Client: My target is an ArsR family bacterial regulatory protein from Akkermansia: MLAELAVFFKMLSEPVRLRLLSSICTEGEATVGELVERLQIQQSVASKHLKLLFESGFVGKKPDKGRTLYFLPDDTLCDLCGLAAEKIMSRATYYRELLDGAAPRSEGV

My starting binder is a nanobody: QVQLVESGGGLVQAGGSLRLSCAASGLTDSLFYMAWFRRAPGKEREFVAAIDLDLGIIYYADSVKGRFTISRDHAKNTVSLQMNSLRPEDTAVYYCAARTKRFSPRVSITEGYEYWGQGTRVTVSA

Structure prediction before any mutation:
């Protein structure tokens, strides 16, 4: 289990894959062409990372009018990334307050 | 409170170009997307383009792909819309809009905008 969890988070550590996932989260589904346009990356780069995401079970794919649509099977991955982003923002706020000379007023949960 | 101020509208001949700009001020730390919408006379407001302020992910309506370019200026929370190859059907009031981050929403890029500018008019003559 621990090794599988480490591989899972390693898949999410790549900035290109995070950007792909974020766009698919926002729209629910996307073709390679749409993702290439939105991210302003080369098609070969997008296809490589989408293949990795598909093979690892992070995204699904289905045919649509001669194109391949990539989608998220459920909201779990989007929710996980959202929680991580919230934690990062919370931590940045804490350090900004500390550097401004204000002692943290509480260390609550 | 977030305030959005558009600029750059005007009159231009078909085939011409205009650059719109939108500046956000106030409590802007929570803004996640900034977007352009437009409303032509007698029509409903429609989505034009959006940019994710953190990740730089860009979205366009099909009607403007290849002609319009949205970009974020180096100044925080300022976005621009470069409009090239303008057509008479691009005549509209253009609105800047912004949307805050939400815990795990699957909300279409065309929905959920909370803050709106007053609009800037673009007129494209034949």
């Amino acid at each position: 289990m621990l090794a599988e969890l480490a591989v899972f988070f390693k898949m999410l550590s790549e900035p290109v894959r995070l950007r792909l996932l974020s766009s698919i989260c926002t729209e629910g589904e996307a073709t390679v062409g749409e993702l290439v346009e939105r991210l302003q990356i080369q098609q070969s780069v997008a296809s490589k990372h989408l293949k990795l995401l598909f093979e690892s079970g992070f995204v699904g794919k289905k045919p649509d009018k001669g194109r391949t649509l990539y989608f998220l099977p459920d909201d779990t991955l989007c929710d996980l990334c959202g929680l991580a982003a919230e934690k990062i923002m919370s931590r940045a706020t804490y350090y900004r307050e500390l550097l401004d000379g204000a002692a943290p007023r509480s260390e609550g949960v | 409170q977030v305030q959005l101020v558009e600029s750059g509208g005007g009159l231009v001949q078909a085939g011409g170009s205009l650059r719109l700009s939108c500046a956000a001020s106030g409590l802007t730390d929570s803004l996640f997307y900034m977007a352009w919408f437009r409303r032509a006379p007698g029509k409903e407001r429609e989505f034009v383009a959006a940019i994710d302020l953190d990740l730089g992910i860009i979205y366009y309506a099909d009607s403007v792909k290849g002609r319009f370019t949205i970009s974020r200026d180096h100044a925080k929370n300022t976005v621009s819309l470069q409009m090239n190859s303008l057509r008479p059907e691009d005549t509209a009031v253009y609105y800047c809009a912004a949307r805050t981050k939400r815990f795990s929403p699957r909300v279409s890029i065309t929905e959920g905008y909370e803050y709106w500018g007053q609009g800037t008019r673009v007129t494209v003559s034949a």

How does it sit?

Consultant: All structures and outcomes here are computed, not measured. Numbering runs sequentially along each chain, without an antibody scheme.

In the binder's CDR2, Ile57 nestles against target Arg19, Ser23, Arg38 and Leu39, while Tyr59 hydrogen-bonds to target Ser23. In CDR3, Ile109 rests on target Thr26 and Glu27. Binder Lys65 and Arg106 form salt bridges with target Glu37 and Asp75, respectively.

Client: Take that as the reference. Binder Ile58 shares a backbone hydrogen bond with target Arg38; binder Ser104 and Pro105 lack steady contacts. Is I58L+S104G+P105R bad news for binding?

Consultant: No, it's predicted to be good news, and this candidate becomes the reference. Leu58 keeps the bond and reaches target Gln40, while Gly104 and Arg105 only graze the target. Extra packing or a freer loop may help.

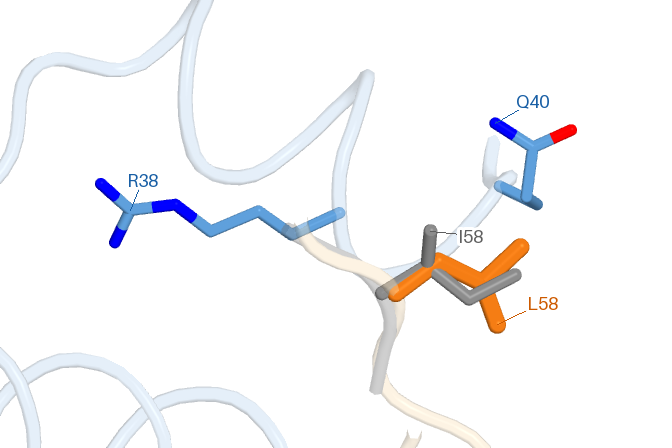
I58L beside target Arg38 and Gln40, with the old side chain gray, the new orange and the target's residues blue. Each close-up shows one of several predicted models, with close polar atoms joined by dashes; the text follows the consensus of the predictions, so the two can differ.

Client: Binder Asp52 grazes target Ser22, and Phe103 lies against target Cys81 and Gly82. Is D52T+F103Y a predicted improvement?

Consultant: No, a large step backward, with no reliable placement of the binder. Tyrosine's hydroxyl may suit that helical surface poorly, but either replacement could be responsible.

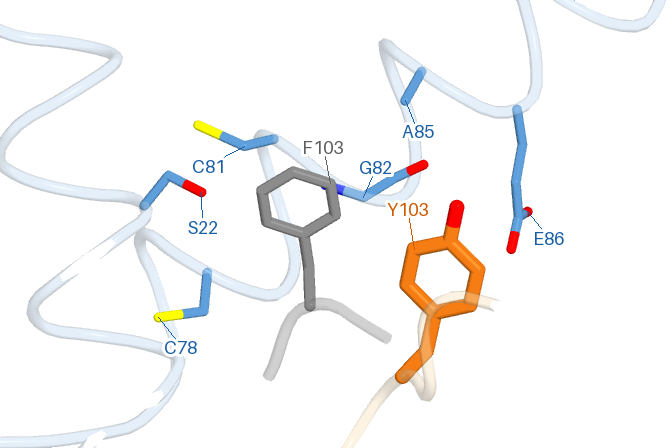
F103Y overlaid on the earlier pose, near target Ser22, Cys81 and Gly82.

Client: Binder Tyr33 and Lys101 hydrogen-bond to target Thr26 and Ser22, respectively. I need to at least match the reference. Does Y33H+K101V clear that bar?

Consultant: Yes, it is predicted to surpass it by far, and becomes the reference. Neither new residue touches the target steadily, so the contacts don't explain the gain.

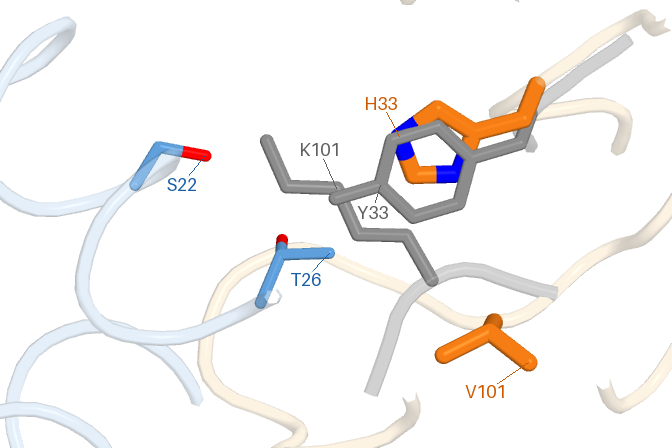
Y33H+K101V beside target Ser22 and Thr26.

Client: Binder Gly56 brushes target Arg19 and Arg38, and Arg106 pairs with target Asp75. Should I worry that G56Q+R106Y wrecks binding?

Consultant: Yes, binding is predicted to worsen. Gln56 gains a backbone hydrogen bond to target Arg19, and Tyr106 leans on target Cys25, but losing the salt bridge probably outweighs both.

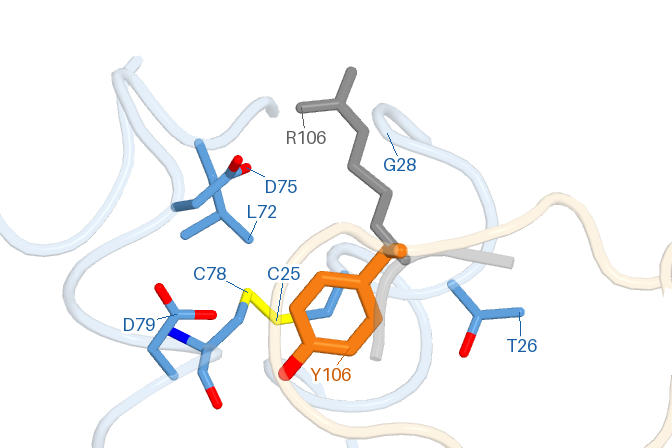
R106Y near target Cys25 and Asp75.

Client: Binder Tyr59 contacts target Ser23 and Arg38, Arg106 pairs with target Asp75, and Val107 skims target Thr26. Is Y59E+R106A+V107T bad news?

Consultant: Yes, very bad news for predicted binding. No dependable pose emerges, plausibly because an aromatic contact and a salt bridge are lost together.

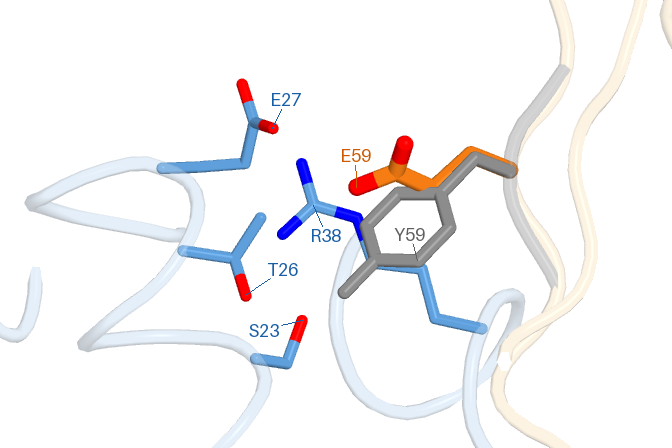
Y59E overlaid on the earlier pose, near target Ser23, Glu27 and Arg38.

Client: Binder Asp52 grazes target Ser22, while binder Arg105 and Ser108 brush the stretch around target Thr26. Is D52L+R105M+S108F a predicted improvement?

Consultant: No, a major step backward, leaving the binding mode uncertain. Three greasy side chains may be poorly suited to these largely polar surroundings.

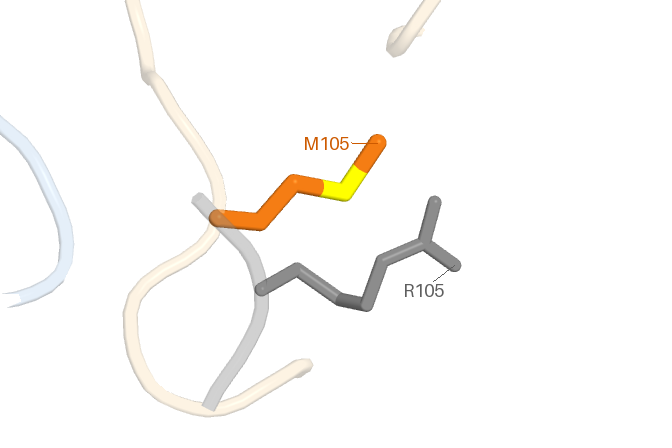
R105M, with no target residue close enough to draw.

Client: Binder Phe103 rests on target Ser22 and Cys81; binder Arg102 and Val107 skim target Glu86 and Thr26, respectively. Does R102H+F103V+V107S clear the bar?

Consultant: No, it is predicted to fall far short. The new residues touch lightly at most, and binder Tyr59 loses its bond to target Ser23. Packing gained elsewhere apparently cannot compensate.

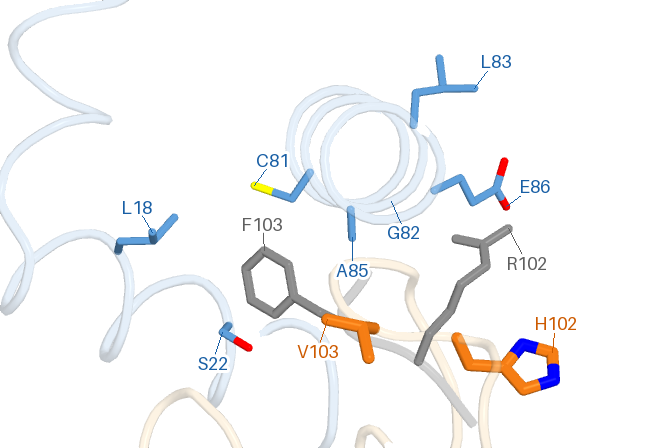
R102H+F103V near target Ser22, Cys81 and Glu86.

Client: I57S+F103Y changes binder Ile57, lodged among target Arg19, Ser23, Arg38 and Leu39, and that same Phe103. Should I worry?

Consultant: Yes, predicted binding worsens sharply, with no trustworthy pose. Small, polar serine probably cannot fill isoleucine's space, though the tyrosine may also contribute.

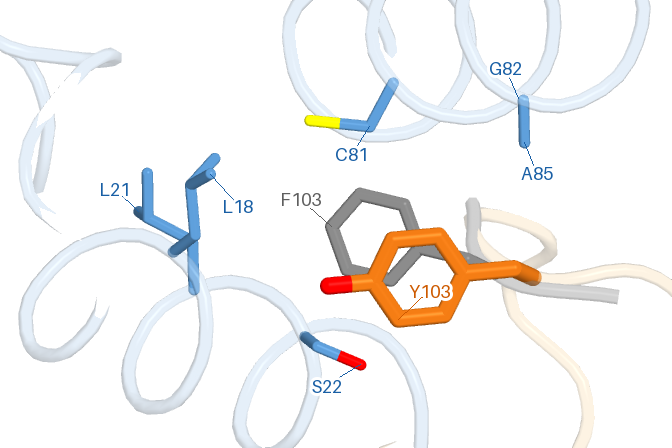
F103Y near target Leu18, Ser22 and Cys81.

Client: Binder Phe103 meets target Ser22 and Cys81, and Gly104 skims target Cys78, Asp79 and Gly82. Is F103S+G104V bad news?

Consultant: Yes, the prediction is unfavorable. Val104 sits against target Gly82, but binder Ser103 has no steady contact, suggesting the lost packing is not repaid.

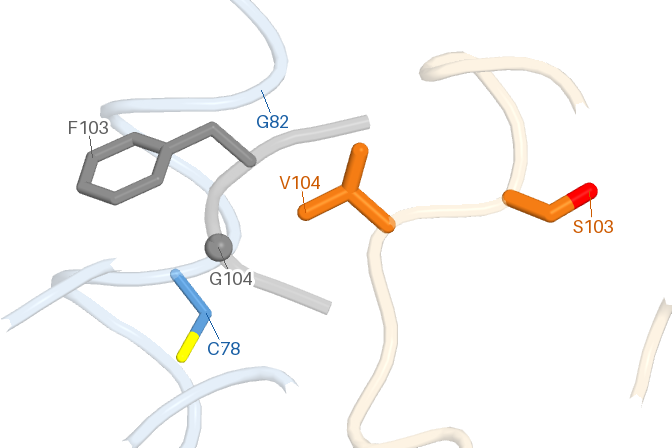
F103S+G104V near target Cys78 and Gly82, with the old binder overlaid on the new pose.

Client: Binder Leu55 has a backbone hydrogen bond to target Arg19, and Ser108 brushes target Thr26 and Glu27. Is L55Y+S108H a predicted improvement?

Consultant: No, a step backward. Tyr55 adds packing against target Arg19 and Ser22, and His108 against target Glu27, but binder Tyr59 loses its bond to target Ser23. The bulkier rings may disturb the fit.

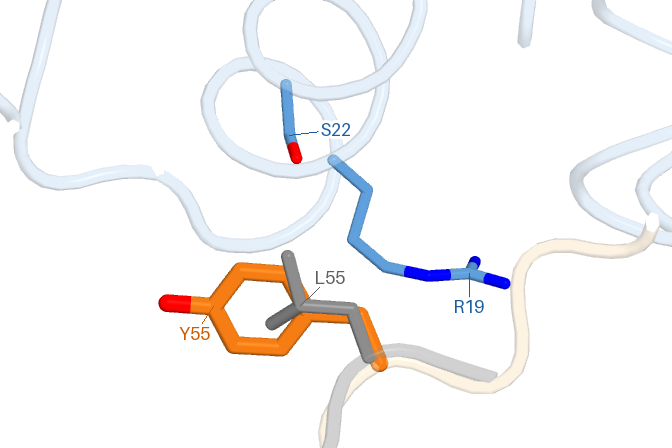
L55Y beside target Arg19 and Ser22.

Client: F103K alone replaces the ring lying on target Ser22 and Cys81. Does it clear the bar?

Consultant: No, it is predicted to fall short. The pose shifts, and Lys103 only grazes target Leu83. A charge is probably unwelcome in this partly nonpolar patch.

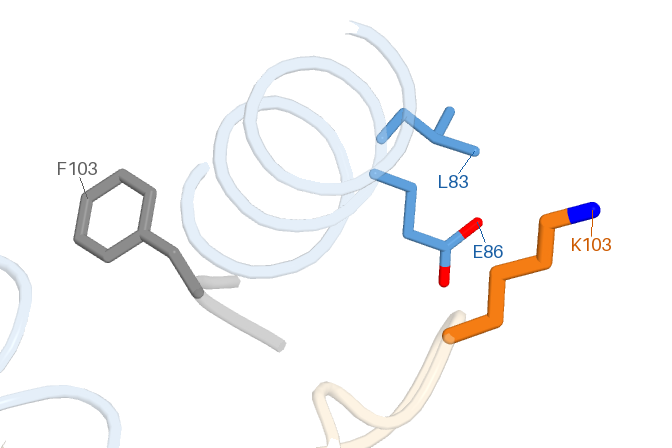
F103K near target Leu83 and Glu86, with the old binder overlaid on the new pose.

Client: Binder Gly56 brushes target Arg19 and Arg38, while Leu58 contacts target Arg38 and Gln40. Should G56D+L58E worry me?

Consultant: No, it seems to leave predicted binding alone, so the reference stays. Asp56 gains a backbone hydrogen bond to target Arg19. Glu58 loses the packing against target Gln40 but keeps the backbone bond to target Arg38, which evidently tolerates different side chains.

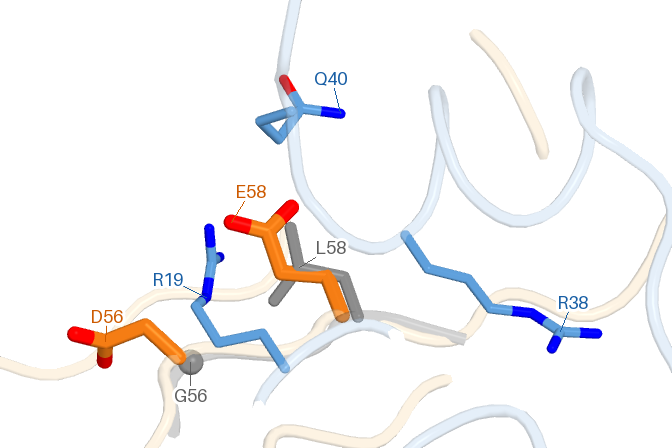
G56D+L58E beside target Arg19, Arg38 and Gln40.

Client: G56A+Y59G+R106P changes that glycine, the tyrosine on target Ser23 and Arg38, and the arginine paired with target Asp75. Is it bad news?

Consultant: Yes, very bad in the prediction, with no credible placement. Two likely anchors disappear, and glycine and proline may also reshape the loops.

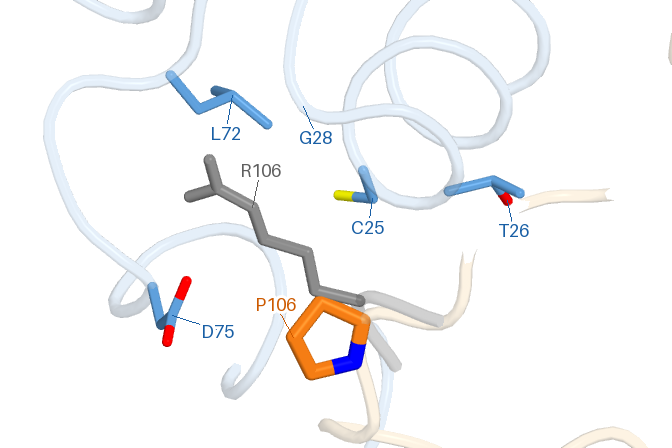
R106P overlaid on the earlier pose, near target Cys25 and Asp75.

Client: Is F103Q, again replacing the ring against target Ser22 and Cys81, a predicted improvement?

Consultant: No, roughly equal, and the reference stays. Gln103 lightly touches target Ser22, Cys81, Gly82 and Ala85. An aromatic ring thus seems optional; unlike lysine, glutamine offers reach without charge.

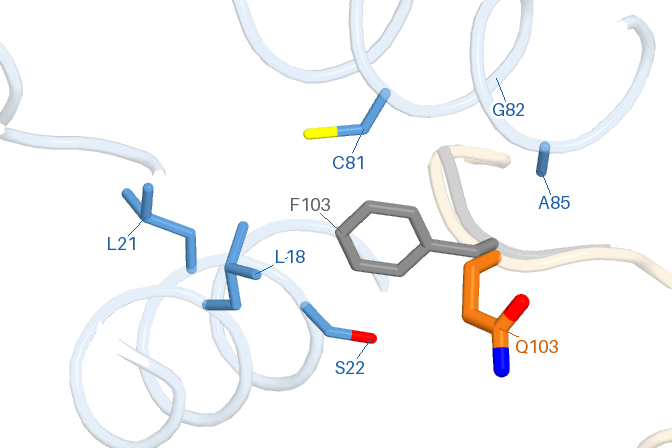
F103Q near target Ser22, Cys81, Gly82 and Ala85.

Client: Binder Ser108 only skims target Thr26 and Glu27. Does S108T clear the bar?

Consultant: Yes, it is predicted to surpass it, and becomes the reference. Thr108 shares a backbone hydrogen bond with target Thr26 and also hydrogen-bonds to target Glu27. Its branched side chain may steady the loop. Elsewhere, binder Phe32, Leu55 and Tyr59 gain packing.

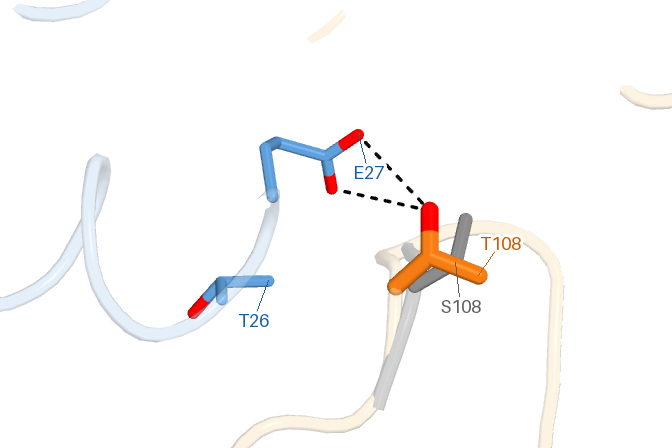
S108T beside target Thr26 and Glu27.

Client: Binder Leu55 and Ile57 both lie against target Arg19, and Thr108 makes those two bonds. Should I worry about L55F+I57P+T108S?

Consultant: Yes, binding is predicted to worsen greatly. Phe55 moves its packing to target Leu18 and Ser22, Pro57 loses target Arg19, and binder Ser108 lacks both bonds. Those losses probably add up.

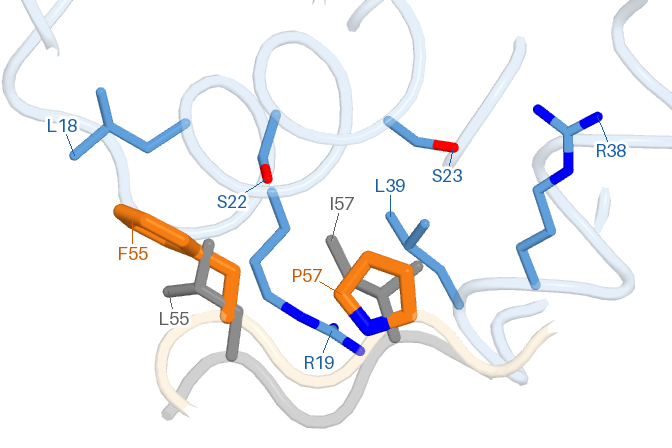
L55F+I57P near target Leu18, Arg19, Ser22 and Arg38.

Client: Binder Asp29 forms a salt bridge with target Arg96, Thr108 bonds to target Thr26 and Glu27, and binder Gly112 has no steady contact. Is D29S+T108S+G112D bad news?

Consultant: Yes, very bad for predicted binding. None of the new residues holds the target, and binder Tyr59 and Arg106 each lose a hydrogen bond. The missing polar links likely matter, though their shares are unclear.

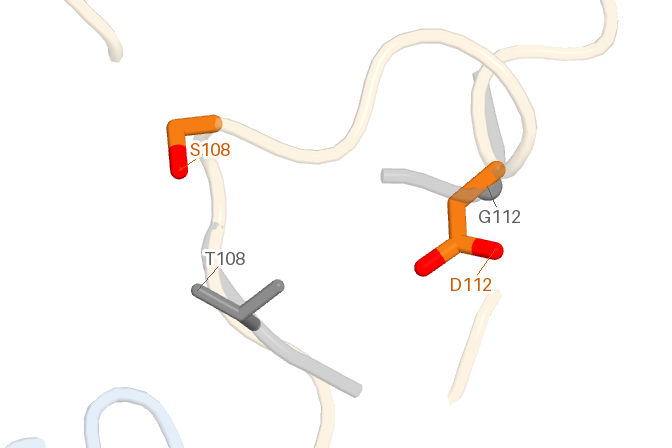
T108S+G112D, with the old binder overlaid on the new pose and no target residue close enough to draw.

Client: Binder Arg105 brushes target Cys25 and Thr26. Is R105Y a predicted improvement?

Consultant: No, about equal, so it isn't kept. Tyr105 brushes the same residues, suggesting this side chain contributes little directly.

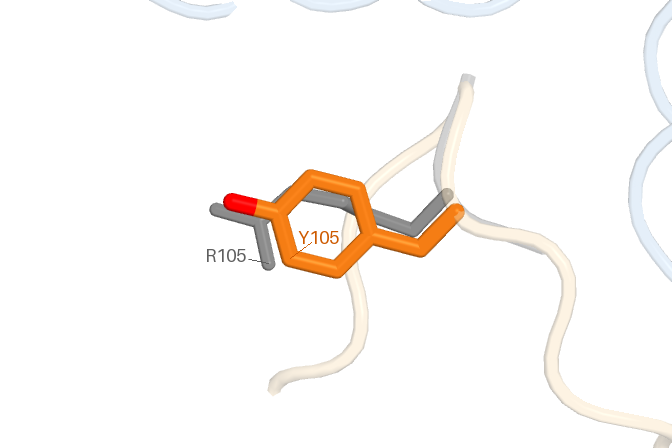
R105Y, with no target residue close enough to draw.

Client: Binder Leu55 lies against target Arg19 and shares a backbone bond with it, Phe103 rests on target Leu18, Ser22 and Cys81, and Gly104 skims target Cys78, Asp79 and Gly82. Does L55W+F103K+G104H clear the bar?

Consultant: No, it is predicted to fall far short, and the binder cannot be placed reliably. Lys103 is already unfavorable on its own, and the bulky tryptophan and histidine may also crowd the target's helices.

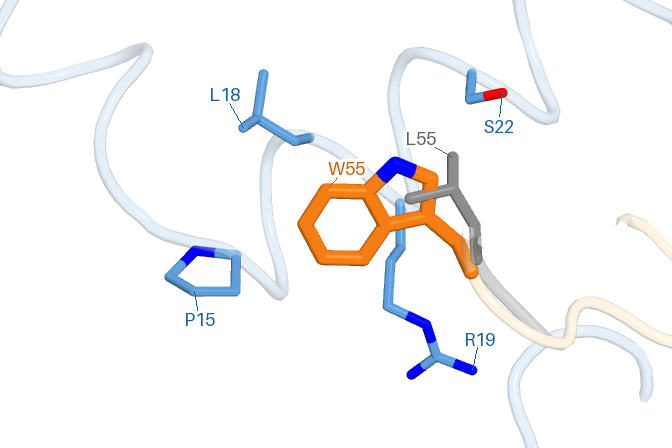
L55W overlaid on the earlier pose, near target Pro15, Leu18, Arg19 and Ser22.

Client: Which candidate ranks highest overall?

Consultant: The one carrying Y33H+I58L+K101V+S104G+P105R+S108T, predicted to bind far better than the start, with a confidently modelled interface: QVQLVESGGGLVQAGGSLRLSCAASGLTDSLFHMAWFRRAPGKEREFVAAIDLDLGILYYADSVKGRFTISRDHAKNTVSLQMNSLRPEDTAVYYCAARTVRFGRRVTITEGYEYWGQGTRVTVSA

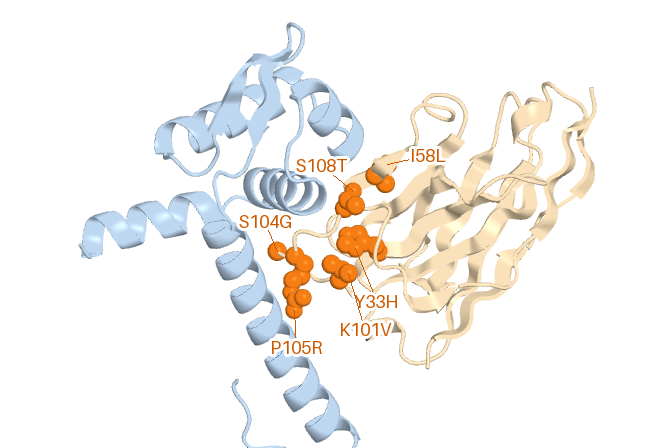
The final complex, with the target pale blue, the binder pale orange and side chains differing from the start as orange spheres.

Client: What does this target want from a binder?

Consultant: In CDR2, the predictions favor hydrophobic Ile57 among target Arg19, Ser23, Arg38 and Leu39, and Tyr59 for both packing and a hydrogen bond to target Ser23. Binder positions 55 and 58 add backbone bonds.

In CDR3, they favor small, branched, polar Thr108, the only gain traced to a single replacement, with hydrophobic Ile109 beside it on target Thr26 and Glu27. Binder position 103 suits a sizeable neutral side chain, phenylalanine or glutamine, though both tyrosine-bearing candidates fare badly. Binder Asp29, Lys65 and Arg106 complement the charges of target Arg96, Glu37 and Asp75, and binder Phe32 covers target Met89. The binder's His33 and Val101 are favored as a pair, despite lacking steady contacts.

The predictions argue against lysine at 103. Less certainly, because the replacements come in groups, they also disfavor small residues there, rings at 55 or 108, and replacing binder Asp52, Ile57, Tyr59 or Arg106.